# Nanobody design against a DUF3568 family protein from Planctomycetota

Target sequence: MKTRIIWAALLSTVALAPLGCKTTIVDPVSQSRATYRMGKLTAEEPREIDAVYTASEQAMSELGLKVVQRTKDALQAELVARDAQDKKVSVKLLSITKDTTRVTIDISPVEKAQRIHSAIRDNLGL

Starting nanobody, numbered sequentially along its chain: QVQLVESGGGLVQAGGSLRLSCAASGFLDGAISFGWYRQAPGKEREFVAAILVGDDSTYYADSVKGRFTISRDNAKNTVYLQMNSLKPEDTAVYYCAVVRLDLYSPSDYDEYWGQGTQVTVSS

Backbone model:
């Protein structure tokens, strides 16, 4: 009873608050939320993984990123690309529910990750 | 640390049935999916079935749809694979896996695998 309430509240707070290098990013128009930590932007999108995969592939193409590796199954997907400076960019997708996909964009600095994330959301109509 | 132990494998004639179990123990906070995979000799490991923790949605490889059913018992932290209408091509080592988010670094996730259980379907 009290232990469950305390743990639930603490886990919520601890998971979001104490990780120092974590940046919460809120798009003022869409109110979307992402976090950026250790070179990775993470967000959960209210779309199934096939849709997010297609939107991500489109986003990478629109931003001039050359996809060099792709894997996909019903639960997970990864797109690995190179930018014009031959730097690696990774977008990983993970099904959380049938209608929710976790997106992880592995690139520095955060502004590059935000640009990719925004393109993905635009392509999803979000 | 997560530990997965598969059981229920064995030898069965074509057309028969088996039920595999995967008992999960350890730190399962942050688990998002459980899955079954299989690997036949000389082939790469392939996806068989999965169930999402968030909404119990299920997914199946095309080769097993209609014949296999994944389910889980939350009270026992156990995932099952009911395999019906078995064919010789279902012969493989079957592995259970769980995908778990790292609660301290949620941008990362880990995959944990069991040791596998042998299923052999004779013609």
């Amino acid at each position: 009873m009290k232990t469950r309430i305390i743990w639930a509240a603490l886990l919520s707070t601890v998971a979001l608050a104490p990780l120092g290098c974590k940046t919460t990013i809120v798009d003022p128009v869409s109110q979307s939320r992402a976090t950026y930590r250790m070179g990775k932007l993470t967000a959960e999108e209210p779309r199934e993984i096939d849709a997010v995969y297609t939107a991500s592939e489109q986003a990478m193409s629109e931003l001039g990123l050359k996809v060099v590796q792709r894997t996909k199954d019903a639960l997970q997907a990864e797109l690995v690309a190179r930018d014009a400076q031959d730097k690696k960019v990774s977008v990983k997708l993970l099904s959380i529910t049938k209608d929710t996909t976790r997106v992880t964009i592995d690139i520095s600095p955060v502004e590059k990750a935000q640009r990719i994330h925004s393109a993905i959301r635009d392509n999803l109509g979000l | 640390q997560v530990q997965l132990v598969e059981s229920g494998g064995g030898l069965v004639q074509a057309g028969g049935s088996l039920r595999l179990s995967c008992a999960a123990s350890g730190f399962l906070d942050g688990a998002i999916s459980f899955g079954w995979y299989r690997q036949a000799p000389g082939k790469e490991r392939e996806f068989v079935a999965a169930i999402l923790v968030g909404d119990d949605s299920t997914y199946y490889a095309d080769s097993v749809k209609g014949r296999f059913t994944i389910s889980r018992d939350n009270a026992k932290n156990t995932v099952y694979l009911q395999m019906n209408s078995l064919k010789p091509e279902d012969t493989a080592v079957y592995y259970c896996a769980v995908v778990r988010l790292d609660l301290y670094s949620p941008s990362d996730y880990d995959e944990y695998w069991g040791q596998g259980t042998q299923v052999t379907v004779s013609s």

All structures and outcomes here reflect a model's prediction of the interface; none was measured in a laboratory.

## 1. L52F

L52F, in CDR2, gave a better predicted binder than the starting nanobody. Leu52 had rested against target Ser95 and Thr97, whereas phenylalanine also reached Leu75, Ile96 and Lys98, probably because its broad ring covered more nonpolar surface. Framework Phe47 came to lie against target Ala74 and Leu75, and binder Ser57 replaced Asp55 in hydrogen bonding to the Lys98 backbone. This design became the baseline.

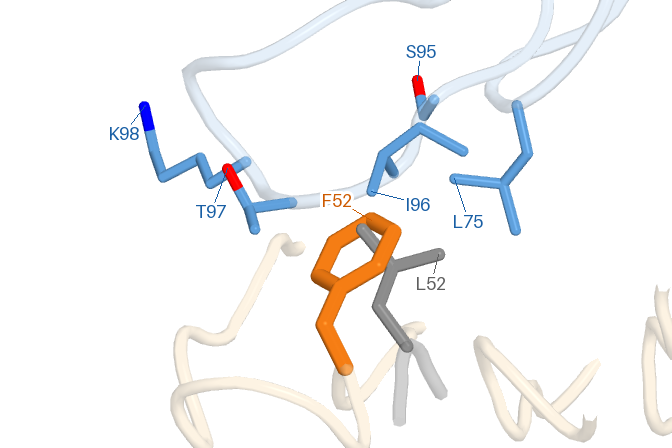
L52F (old side chain gray, new orange) beside target Leu75 and Ser95 through Lys98 (blue). Dashes in these pictures mark polar contacts in a single prediction; some don't hold up in repeat predictions, and the text doesn't count them.

## 2. S33T, Y59Q and Y109Q

Together, S33T, Y59Q and Y109Q were expected to reduce affinity sharply. Binder Ser33 had only grazed target Leu75, but Tyr59 had lain against Lys98, and Tyr109 had contacted Leu94 and hydrogen bonded to Gln76. The mutant could not be placed reliably. Losing both aromatic rings was a plausible cause, although no mutation was tested alone.

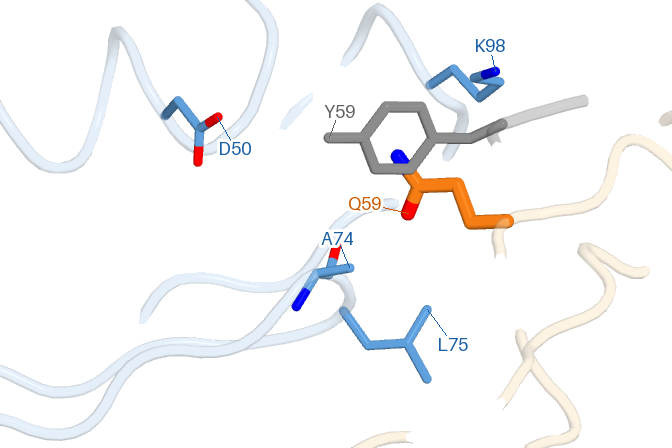
Y59Q with target Asp50, Ala74, Leu75 and Lys98.

## 3. F52S and P106Y

The design carrying F52S and P106Y was a far poorer predicted binder, with no dependable binding arrangement. Serine was presumably too small to replace Phe52 against target Leu75 and the Ser95–Lys98 stretch. Tyrosine may also have disturbed CDR3, where the Pro106 backbone had hydrogen bonded to target Arg102.

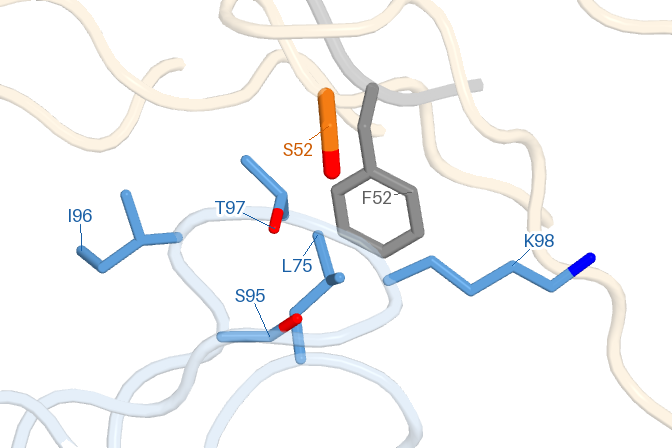
F52S with target Leu75 and Ser95 through Lys98.

## 4. P106V

P106V left predicted affinity essentially unchanged and was not retained. The backbone hydrogen bond to target Arg102 disappeared, and valine made no persistent contact in its place. Neither that bond nor the proline ring therefore seemed essential.

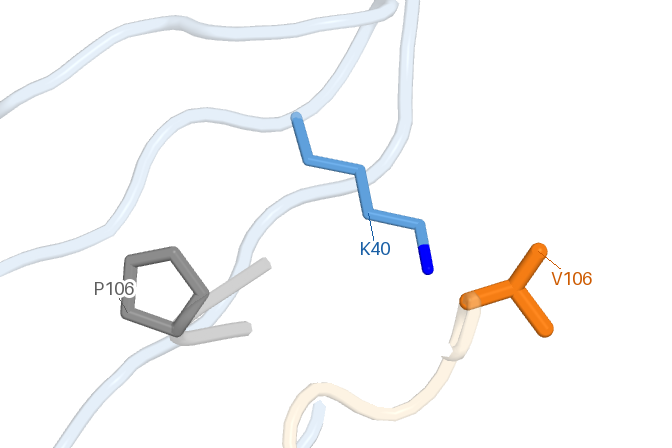
P106V near target Lys40, with the old binder superimposed on the new pose.

## 5. A50I

On its own, A50I produced a much poorer predicted binder. Ala50, in CDR2, had fitted against target Leu75, but with isoleucine the model found no convincing placement. Both side chains are nonpolar, so the likely problem was size: a branched residue may have crowded a space suited to a methyl group.

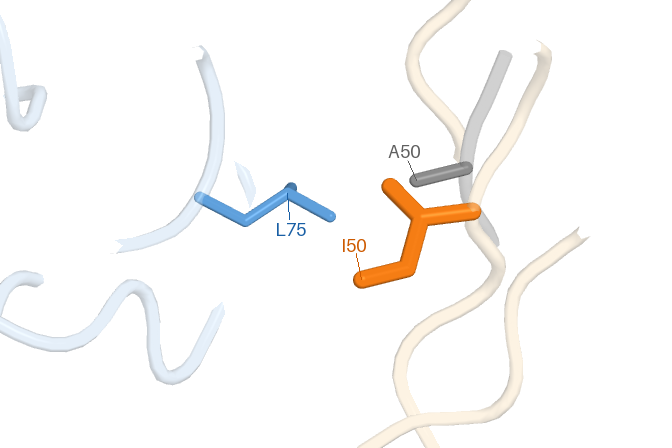
A50I beside target Leu75.

## 6. S105D and Y109W

The CDR3 mutations S105D and Y109W were expected to enhance affinity, and both entered the baseline. Trp109 kept the tyrosine's hydrogen bond to target Gln76 and its contact with Leu94, while the larger ring extended to Lys92. Ser105 had brushed target Arg37; aspartate also approached Lys40, placing negative charge near these basic residues, though only in light contact. Binder Ser107 additionally settled against target Thr104. Either mutation could have supplied the gain.

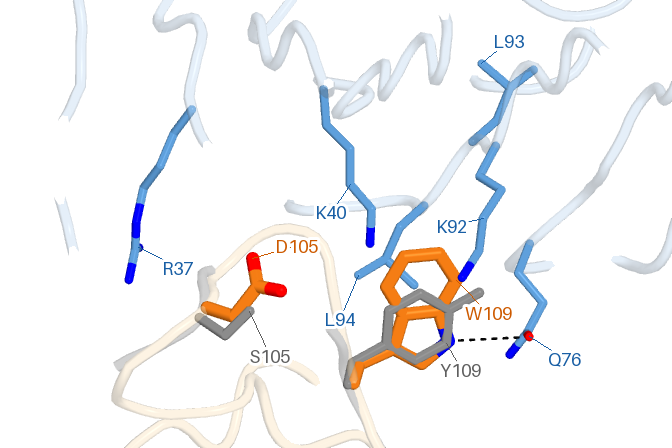
Y109W and S105D with target Arg37, Lys40, Gln76 and Lys92 through Leu94.

## 7. F52L, S57W and L101A

Combining F52L, S57W and L101A made a markedly poorer predicted binder. Leu52 retained only target Thr97 from the phenylalanine's patch, and Ala101 lost the leucine's contact with Arg102. Trp57 lay against target Lys98 but gave up the serine's hydrogen bond, which binder Asp55 took over. Framework Phe47 also left target Leu75. Reduced packing probably contributed, consistent with the comparison of leucine and phenylalanine in design 1.

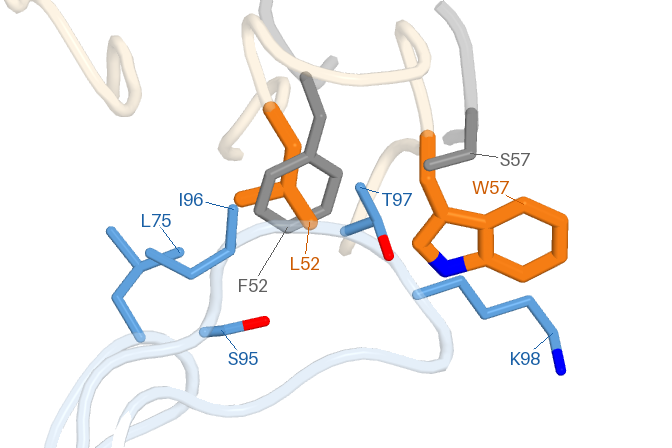
F52L and S57W with target Leu75 and Ser95 through Lys98.

## 8. I32H and S107Q

A large reduction in affinity was predicted for I32H with S107Q. Ile32, in CDR1, had contacted target Leu94, and Ser107 had sat against Thr104; the mutant had no trustworthy placement. A polar histidine may have suited the leucine surface badly, or glutamine may have been too long for its site.

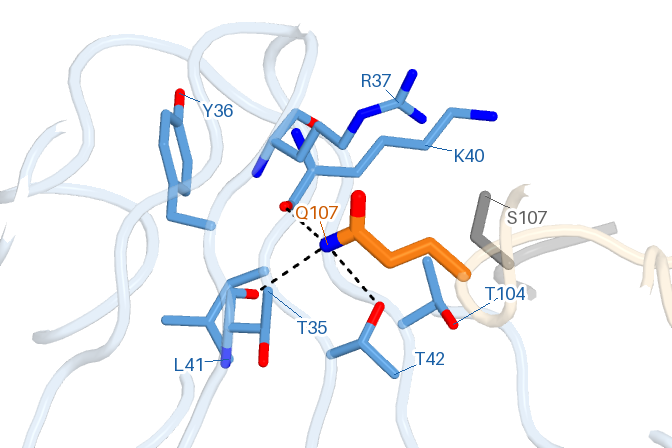
S107Q among target residues including Arg37, Lys40, Thr42 and Thr104.

## 9. D105N and W109F

With D105N and W109F, the design was a poorer predicted binder than the baseline. Neutral Asn105 still skimmed target Arg37 but no longer Lys40. Phe109 stayed against target Gln76 and Leu94, yet fell short of Lys92 and lacked a donor for the Gln76 hydrogen bond. Both the charge and the indole ring may have mattered.

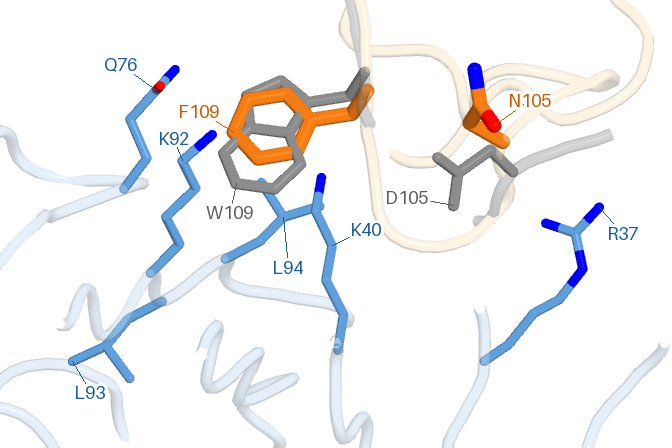
W109F and D105N with target Arg37, Lys40, Gln76 and Lys92 through Leu94.

## 10. Y104N and E111K

Y104N and E111K were jointly expected to reduce affinity. Binder Glu111 had sat near the like-charged target Asp73, and lysine turned that apparent repulsion into a salt bridge, but the hydrogen bond to Gln76 was lost. Asn104 preserved the tyrosine's backbone hydrogen bond to target Arg37. The Gln76 bond may have outweighed the new charge pair, or Tyr104 may have helped shape the loop.

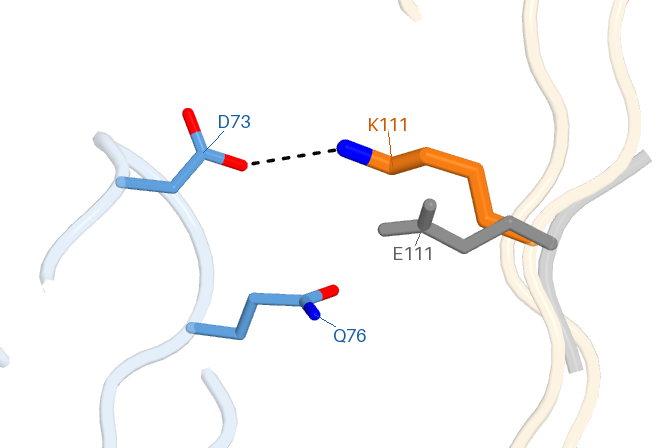
E111K with target Asp73 and Gln76.

## 11. Y104R and D108T

The pair Y104R and D108T yielded a poorer predicted binder. The salt bridge from Asp108 to target Lys40 dwindled to a glancing threonine contact, and Arg104 lost the backbone hydrogen bond to target Arg37. Removing an acid while adding a base was probably ill suited to this positively charged surface.

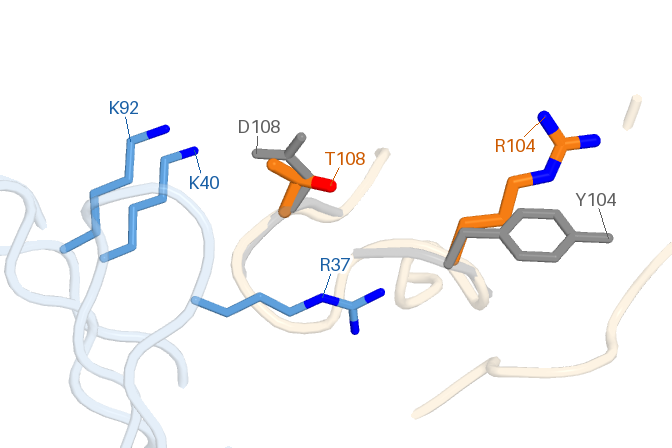
D108T and Y104R with target Arg37, Lys40 and Lys92.

## 12. S107A

S107A made no appreciable difference to predicted affinity, so serine stayed. Where Ser107 had rested on target Thr104, alanine lightly touched Lys40, Thr42 and Thr104. The hydroxyl appeared dispensable when the side chain remained small.

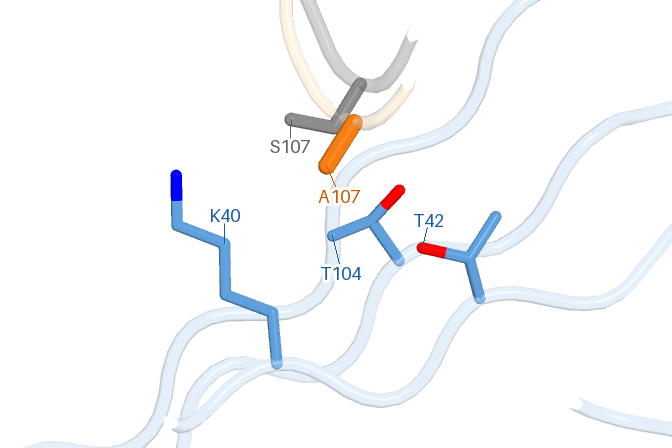
S107A with target Lys40, Thr42 and Thr104.

## 13. D108E

D108E gave a predicted binder on a par with the baseline and was not adopted. The longer glutamate kept the salt bridge to target Lys40 and added one to Lys92, while the backbone hydrogen bond from binder Tyr104 to target Arg37 was lost. These changes may have offset one another.

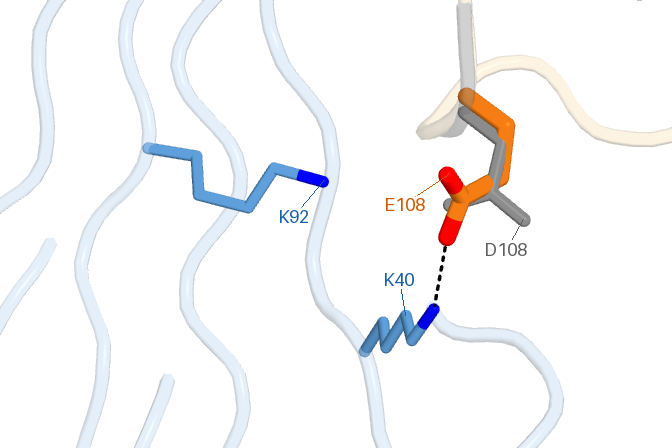
D108E with target Lys40 and Lys92.

## 14. I32V, G54A and Y59K

I32V, G54A and Y59K together produced a better predicted binder, which became the baseline. Val32 contacted both target Leu94 and Ile96, whereas isoleucine had tended to engage one or the other. Ala54 brushed target Ile96 and Thr97, where glycine had made no lasting contact. Lys59 exchanged the tyrosine's packing on target Lys98 for a hydrogen bond to the Ala74 backbone, a natural partner for its amino group. The individual contributions were not separated.

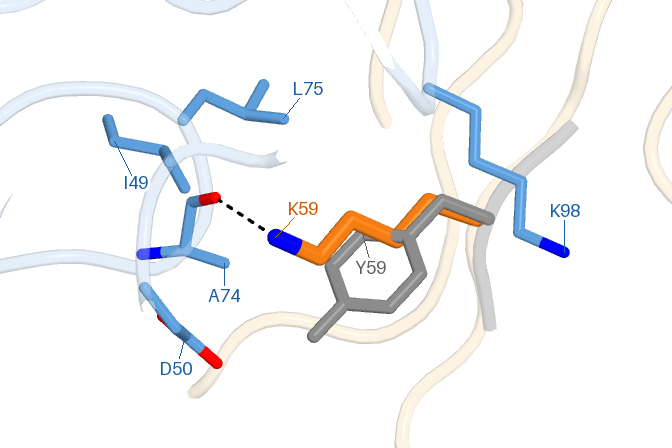
Y59K with target Ile49, Asp50, Ala74, Leu75 and Lys98.

## 15. D55G and W109F

Introducing D55G and W109F was expected to reduce affinity. Glycine gave up the contact between Asp55 and target Thr97. Phe109 again lost the hydrogen bond to target Gln76, along with packing on Lys92 and Leu93. The parallel with design 9 pointed to the value of tryptophan, although W109F had a companion mutation both times.

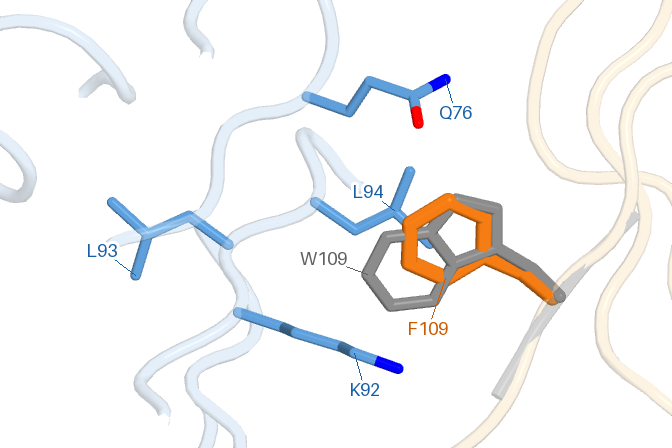
W109F with target Gln76 and Lys92 through Leu94.

## 16. V32F

V32F alone resulted in a far poorer predicted binder and was discarded. Phenylalanine touched target Leu94 and Ile96 just as valine had, but binder Val99 lost its contact with Leu94. The bulky ring may have displaced CDR3, though the contacts did not fully explain so large a decline.

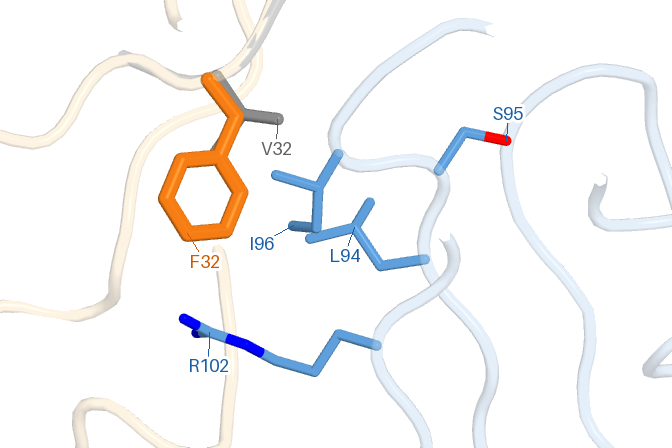
V32F with target Leu94, Ser95, Ile96 and Arg102.

## The final design and the target's preferences

Design 14 was the best overall, carrying I32V, L52F, G54A, Y59K, S105D and Y109W. It was a far better predicted binder than the starting nanobody, and its interface was modelled with confidence.

Final sequence: QVQLVESGGGLVQAGGSLRLSCAASGFLDGAVSFGWYRQAPGKEREFVAAIFVADDSTKYADSVKGRFTISRDNAKNTVYLQMNSLKPEDTAVYYCAVVRLDLYDPSDWDEYWGQGTQVTVSS

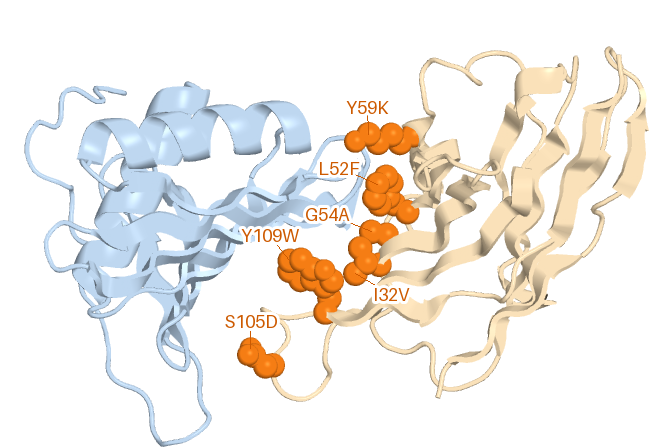
The final complex, with the target pale blue, the binder pale orange and side chains that differ from the start as orange spheres.

The predictions favored nonpolar side chains of well-matched size against target Leu75 and the Lys92–Lys98 stretch. Binder Phe52 had the clearest support, with framework Phe47 covering target Ala74 and Leu75. Trp109 combined broad packing with a hydrogen bond to target Gln76. Binder positions 32 and 50 suited compact residues, valine and alanine respectively.

Around this core, the predictions favored acidic residues facing the target's basic ones: in the final model, Asp105 formed salt bridges with Arg37 and Lys40, and Asp108 with Lys92. Binder Ser57, Lys59 and Glu111 supplied hydrogen bonds to the target's Lys98 backbone, Ala74 backbone and Gln76, respectively. Valine at binder position 106, alanine at 107 and glutamate at 108 were each tolerated.

The clearest thing to avoid was added bulk at binder positions 32 and 50. Designs that shrank the aromatic residues at 52 or 109, or removed the charge at 105 or 108, were also poorer predicted binders, although each carried other mutations.